A minibinder on the acidic face of an AcrR family regulator

The surface covered by the binder was largely helical and rich in glutamate and aspartate, with alanine, glycine and leucine between the charges. It belonged to an AcrR family DNA-binding transcriptional regulator from Pseudonocardiaceae. All structures and changes in binding described here came from computation, not experiment.

Target sequence: MAGRRGDTRERIQRVALELFVEQGYEKTSLREIAERLGVTKAALYYHFRTKEDIVHSLVADLSAALDELLEWAGERPRAREEVLRRFAALVDQRFGPVMEFVQQNMPAMRELGLKHTLGEKLAELFQLICADDEDPATQLRARLALVALILGANPMFSSGRVAPPPRDVALEVALELAVPRRSGGSAT

Starting binder, 68 residues: MLRFLARIKLRLSENAYREARRKGDERAARGARILIDMFKEVLRTGSPRKIRQAMVAYYRFSRWLSSQ

A model of the two together, with the target as the first chain:
Amino acid sequence: MAGRRGDTRERIQRVALELFVEQGYEKTSLREIAERLGVTKAALYYHFRTKEDIVHSLVADLSAALDELLEWAGERPRAREEVLRRFAALVDQRFGPVMEFVQQNMPAMRELGLKHTLGEKLAELFQLICADDEDPATQLRARLALVALILGANPMFSSGRVAPPPRDVALEVALELAVPRRSGGSAT
Amino acid sequence: MLRFLARIKLRLSENAYREARRKGDERAARGARILIDMFKEVLRTGSPRKIRQAMVAYYRFSRWLSSQ
């Protein structure tokens, strides 16, 4: 069963991330990535000339996906729950490993000029889903909801003593943190 | 807070304009100019709706620029 041309780029990215986690970014070569994927080095070169290009593409893809979510959220000022659901899907489907790679390889990210790119977009997402006049506790809950989605979807953050929760549990917790369960309305 | 974000995006849009002019990229320069004007109007009026519109335009431009 042959892979499609568009799928090859994404497969290279996935294999590269696996090797980066397994043996370290510095020790991983393009040849090893090509061998693991089962393609020639020339076929890999068609998509990426260096492993630094692969990292730039991973961050760019996540950044573009976050920009799309930010655009969607900007058009829908009261969609906090749906924003969290869409963000959870991004992390669950692909970007958990990218976020883990970024956190584990901050010196490389600094040298590539990518250190602050994703953190700034997450902060912008937080600001779009929080009202300006919300109290500090509500703002903290929204921030913690985003953190819960990142940590709950990424098993590499644990020390190996605590299994990461299933992804639907991470989303449930995030929604409980950031989305009012019941409109009480009465102030006391 | 959204006003502070608008100030940051104005500065980033100004940087994008200067970079586009340096490269001779006329489409990028026009896009960045539009964003500059939008964020200046946002800061002048303080309109939350205009802030959101400017942010939407900003993220759309950012995605377009990345796809070139």

The binder's third helix lay along the target from Asp67 to Glu75, while its first helix reached the region around target Glu124. Each design was made from the best design so far, and every swap was in the binder.

1. Ser66 to Tyr enlarged a third-helix residue that had no steady target contact. With this swap alone, the binder was predicted to underperform the starting design. No reliable pose emerged to explain why, and the swap was dropped.

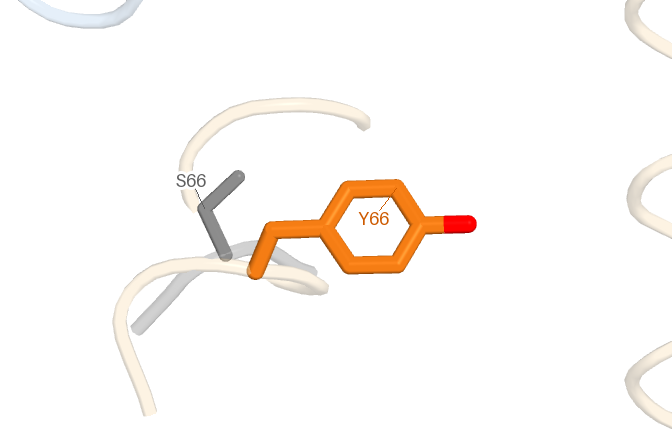
Ser66 to Tyr on the earlier pose, old side chain gray and new orange, with no target residue (otherwise blue) near enough to draw. Throughout, dashed lines are the polar contacts of just the one model drawn; the text goes by what most predictions agree on, which may be fewer bonds.

2. Leu2 to Thr, Ile8 to Arg and Ser66 to Tyr came together. Only Leu2 had touched the target, at Asp132. Predicted affinity improved, and all three were kept. Arg8 formed a salt bridge with target Glu120, while Tyr66 lay against Ala60, Asp61 and Ala64 and hydrogen-bonded to Asp61. Both plausibly helped, although the tyrosine had not sufficed alone.

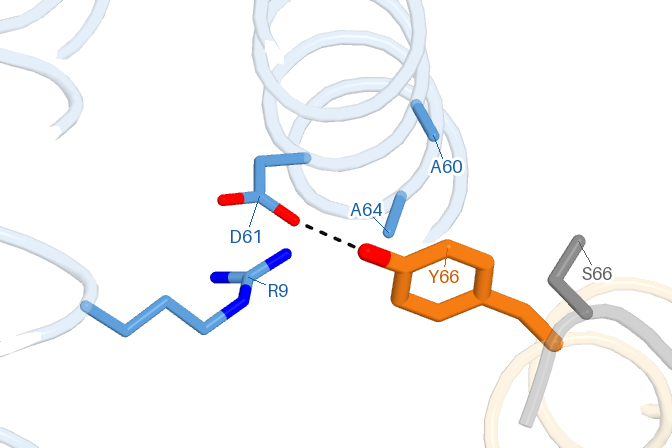
Ser66 to Tyr beside target Arg9, Ala60, Asp61 and Ala64.

3. Met1 to Arg, Val56 to Ile and Arg63 to Lys were combined. Met1 had grazed target Gln127, Val56 had rested on Gly74 and Glu75, and Arg63 had lain along Asp67 and Glu68, pairing with Glu71. With these in place, the modelled target was engaged far worse than by design 2. The pose was uncertain, and no single swap could be blamed.

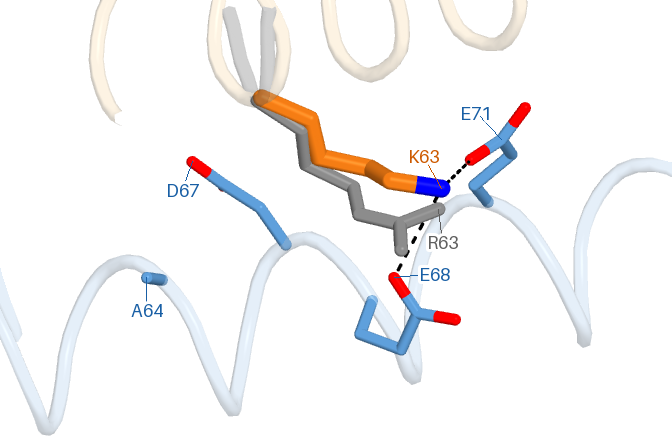
Arg63 to Lys beside target Ala64, Asp67, Glu68 and Glu71.

4. Leu5 to Ile reshaped a first-helix residue that only brushed target Glu124 and Gln127. According to the model, this probably boosted affinity, and it was carried forward. Ile5 settled against both residues, and binder Pro48 gained contact with target Asp132. Branching nearer the backbone apparently fitted this spot better.

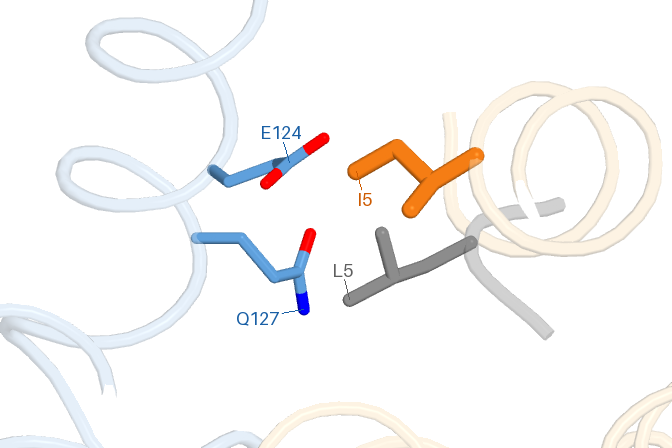
Leu5 to Ile beside target Glu124 and Gln127.

5. Ile5 to Glu, Arg8 to Tyr and Val56 to Tyr replaced residues touching, respectively, target Glu124 and Gln127, Glu120, and Gly74 and Glu75. In this variant, the predicted interaction was greatly weakened relative to design 4. No dependable pose remained. Charge repulsion at position 5 and crowding at 56 were possible causes, neither tested separately.

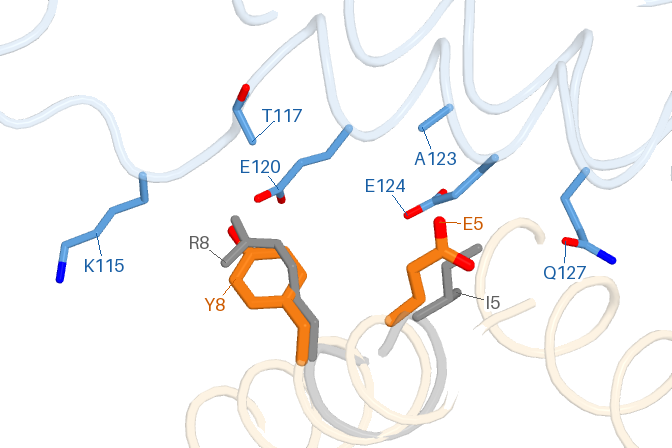
Ile5 to Glu and Arg8 to Tyr on the earlier pose, near target Glu120, Glu124 and Gln127.

6. Tyr59 to Arg was paired with Arg60 to Lys. Tyr59 had nestled against target Asp67, Leu70 and Glu71 and hydrogen-bonded to Glu124; Arg60 had formed salt bridges with Glu71 and Glu75. Of design 4 and this variant, the better predicted binder was design 4, by far. The variant could not be placed reliably, suggesting that extra positive charge was no substitute for fit.

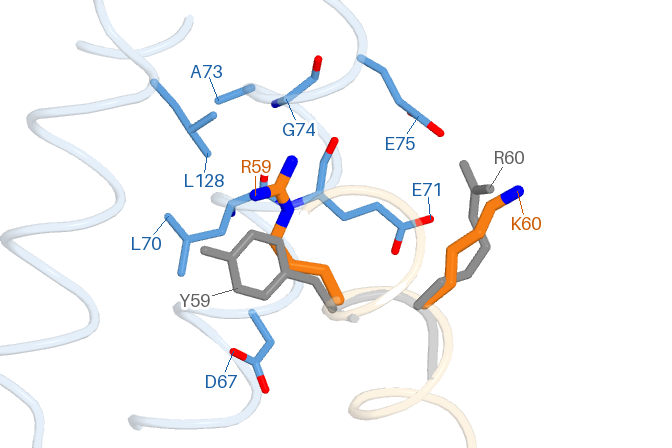
Tyr59 to Arg and Arg60 to Lys on the earlier pose, near target Asp67, Leu70, Glu71 and Glu75.

7. Tyr59 to Asn changed only the ring lying among target Asp67, Leu70, Glu71 and Glu124. As long as it was included, the binder was expected to fall far short of design 4. No clear pose emerged. Asparagine can hydrogen-bond, but presumably lacked tyrosine's reach and broad packing face.

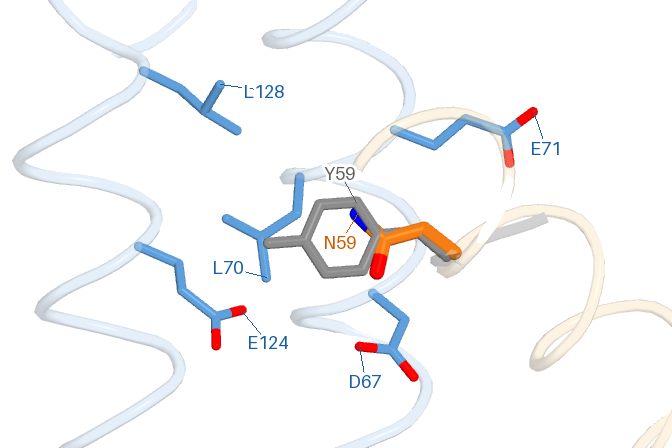
Tyr59 to Asn on the earlier pose, near target Asp67, Leu70, Glu71 and Glu124.

8. Arg52 to Met replaced a third-helix residue that touched target Pro77 and hydrogen-bonded to the backbone of Ala73, Gly74 and Leu128. Predicted affinity was severely compromised against design 4, and the pose was unresolved. Methionine's side chain cannot donate hydrogen bonds, which probably mattered here.

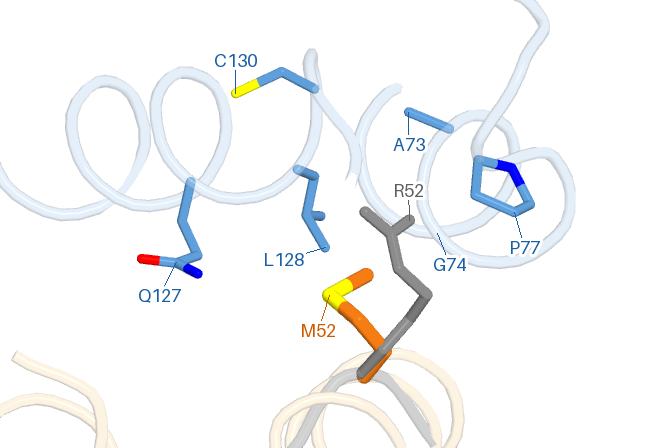
Arg52 to Met on the earlier pose, near target Ala73, Gly74, Pro77 and Leu128.

9. Arg8 to Val exchanged the residue that leaned on target Glu120 and paired with its charge. With valine in place, computed engagement was far worse than for design 4, with no trustworthy pose. The lost charge was only one possible cause, since valine is also short and a poor helix former.

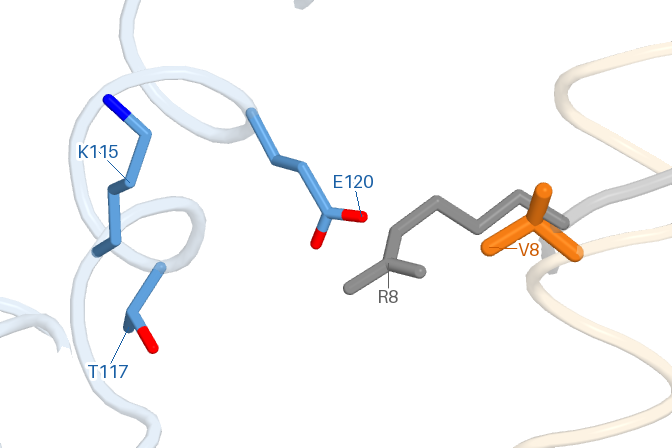
Arg8 to Val near target Lys115, Thr117 and Glu120.

10. Arg8 to Ile and Tyr66 to Arg altered the partner of target Glu120 and the ring over Ala60, Asp61 and Ala64. By the model's estimate, the pair probably left affinity about unchanged, so design 4 stayed. Ile8 still touched Glu120, suggesting that packing could serve there without charge. Arg66 found no steady partner, and binder Tyr59 and Ser62 lost contact with target Asp67. The contacts did not explain why these losses were tolerated.

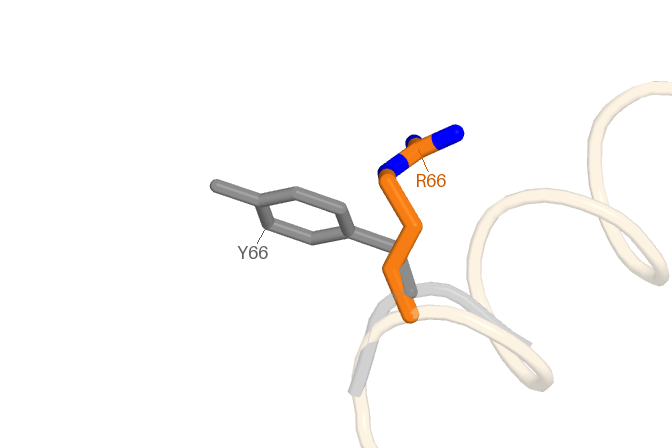
Tyr66 to Arg, with the old binder laid onto the new pose and no target residue near enough to draw.

11. Met55 to Glu changed a third-helix residue resting on target Glu124 and Leu128. In this variant, the modelled interaction was much weaker than in design 4, and no convincing pose was found. A carboxylate would probably be repelled by Glu124 and make a poor neighbour for the leucine.

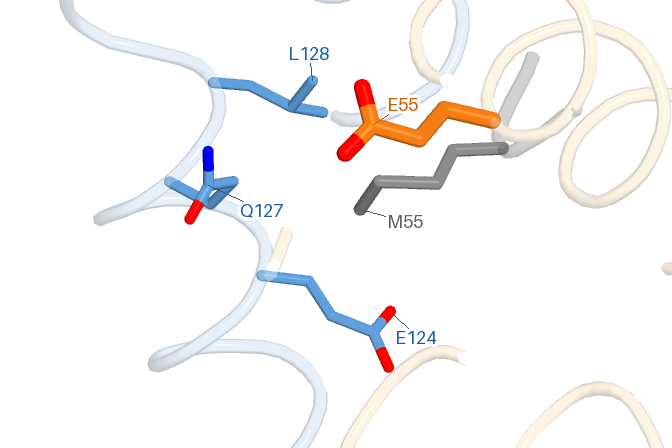
Met55 to Glu on the earlier pose, near target Glu124, Gln127 and Leu128.

12. Thr2 to Ile, Arg63 to Glu and Tyr66 to Ile came together. Thr2 had skimmed target Gln127, Arg63 had paired with Glu71, and Tyr66 had covered Ala60 and Ala64. Between this variant and design 4, the prediction strongly favored design 4. The pose was uncertain. Repulsion of Glu63 by the target's acids was plausible, but the swaps were not separated.

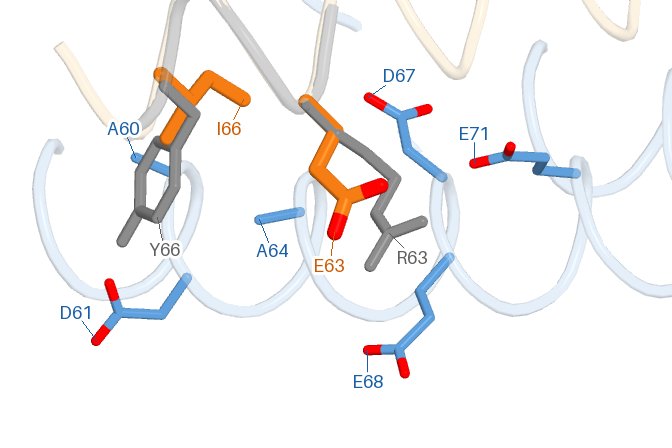
Arg63 to Glu and Tyr66 to Ile on the earlier pose, near target Asp61, Ala64, Asp67, Glu68 and Glu71.

13. Thr2 to Leu restored the starting residue at a position grazing target Gln127, and Phe4 to Glu changed one with no steady contact. With both included, the binder was predicted to outbind design 4, and it became the best design so far. Neither residue gained a contact, and binder Arg52 lost its hydrogen bonds to target Ala73 and Gly74, so the interface offered no explanation.

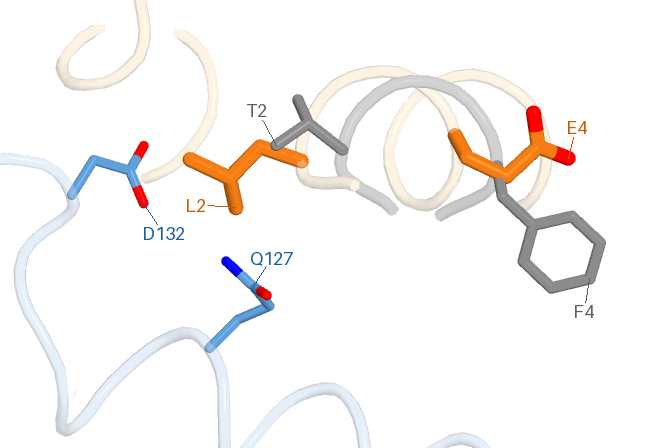
Thr2 to Leu and Phe4 to Glu, with target Gln127 and Asp132.

14. Arg63 to Ile replaced the side chain that lay along target Asp67 and Glu68 and bridged to Glu71. Predicted affinity was essentially unaltered, and design 13 stayed. Ile63 packed against all three, while binder Arg52 regained its bonds to target Ala73 and Gly74. Nonpolar contact, perhaps aided by those bonds, apparently offset the salt bridge.

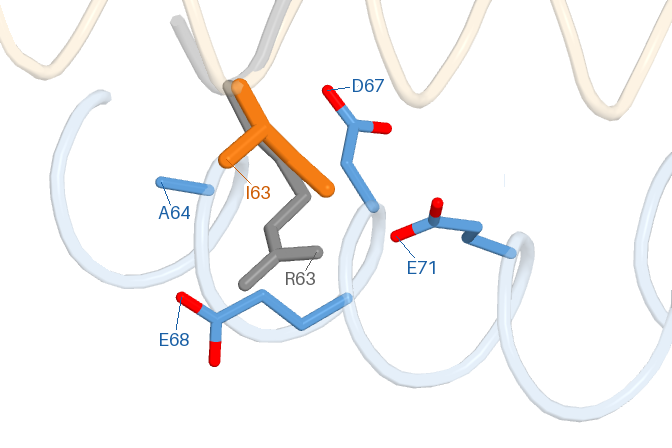
Arg63 to Ile beside target Ala64, Asp67, Glu68 and Glu71.

15. Arg49 to Lys accompanied Met55 to Leu. Arg49 had no steady partner, whereas Met55 touched target Glu124 and Leu128. With these in place, the target was predicted to be engaged far worse than by design 13. Lys49 remained unengaged, and Leu55 reached only Leu128. Losing methionine's flexible reach seemed the likelier cause, though it was not isolated.

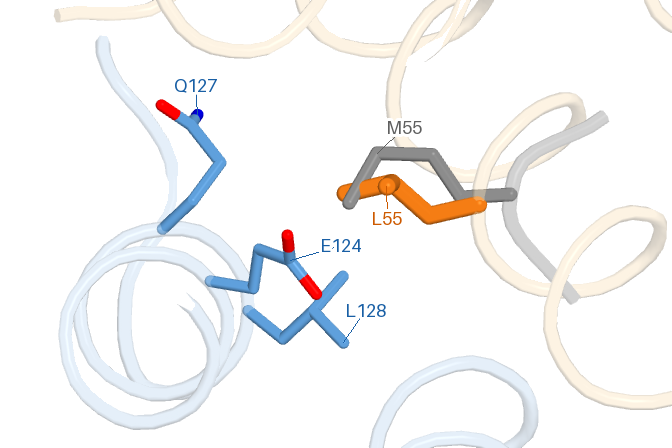
Met55 to Leu beside target Glu124, Gln127 and Leu128.

16. Tyr66 to Leu exchanged the ring that covered target Ala60 and Ala64 and hydrogen-bonded to Asp61. In the model, this probably lowered affinity far below that of design 13. Leu66 touched only Ala64, apparently too short to span the patch and lacking a hydroxyl for Asp61.

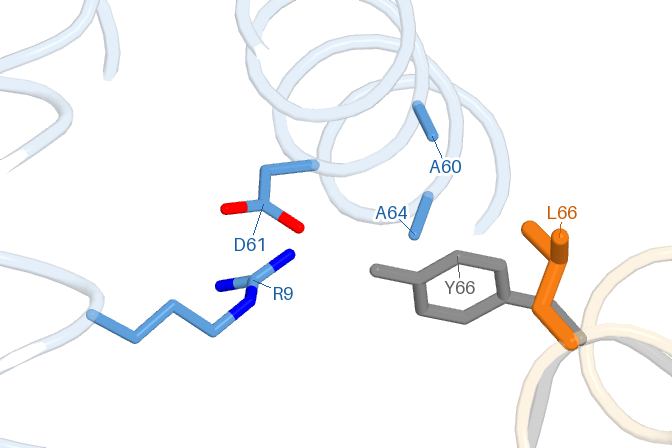
Tyr66 to Leu near target Arg9, Ala60, Asp61 and Ala64.

17. Arg63 to Asn changed the residue facing target Asp67, Glu68 and Glu71. In this variant, the computed interaction was greatly weakened relative to design 13. Asn63 touched Asp67 and hydrogen-bonded to Glu71 but missed Glu68, and binder Tyr66 lost target Ala60. A short polar side chain seemingly covered this stretch less well than arginine or isoleucine.

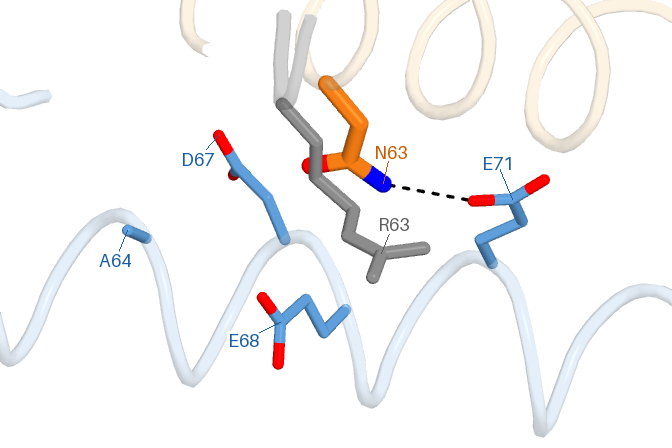
Arg63 to Asn beside target Ala64, Asp67, Glu68 and Glu71.

Design 13 ranked best overall, with a confidently modelled interface and predicted binding far better than the start's. It carried Phe4 to Glu, Leu5 to Ile, Ile8 to Arg and Ser66 to Tyr.

Final sequence: MLREIARRKLRLSENAYREARRKGDERAARGARILIDMFKEVLRTGSPRKIRQAMVAYYRFSRWLYSQ

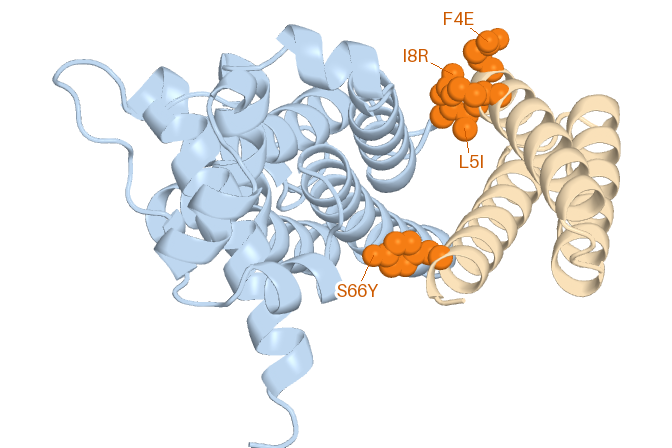
The final complex, with the target pale blue, the binder pale orange and side chains differing from the start as orange spheres.

On the binder's third helix, the predictions favored Arg52 near target Leu128, Met55 across Glu124 and Leu128, and Tyr59 lying on Leu70 while hydrogen-bonding to Glu124. Binder Val56 sat over target Gly74, and Arg60 paired with Glu71 and Glu75, though neither was swapped alone. Position 63 suited arginine or isoleucine, both able to cover target Asp67 and Glu68. Position 66 favored tyrosine over leucine, although its value depended on the other swaps present. On the first helix, the predictions favored Ile5 against target Glu124 and Gln127, and Arg8, or possibly isoleucine, against Glu120.

They argued against acids facing the target's acids, most clearly at position 55, and against short side chains at 8, 59 and 63. Positive charge suited this surface chiefly where the side chain also had the reach and shape to pack against it.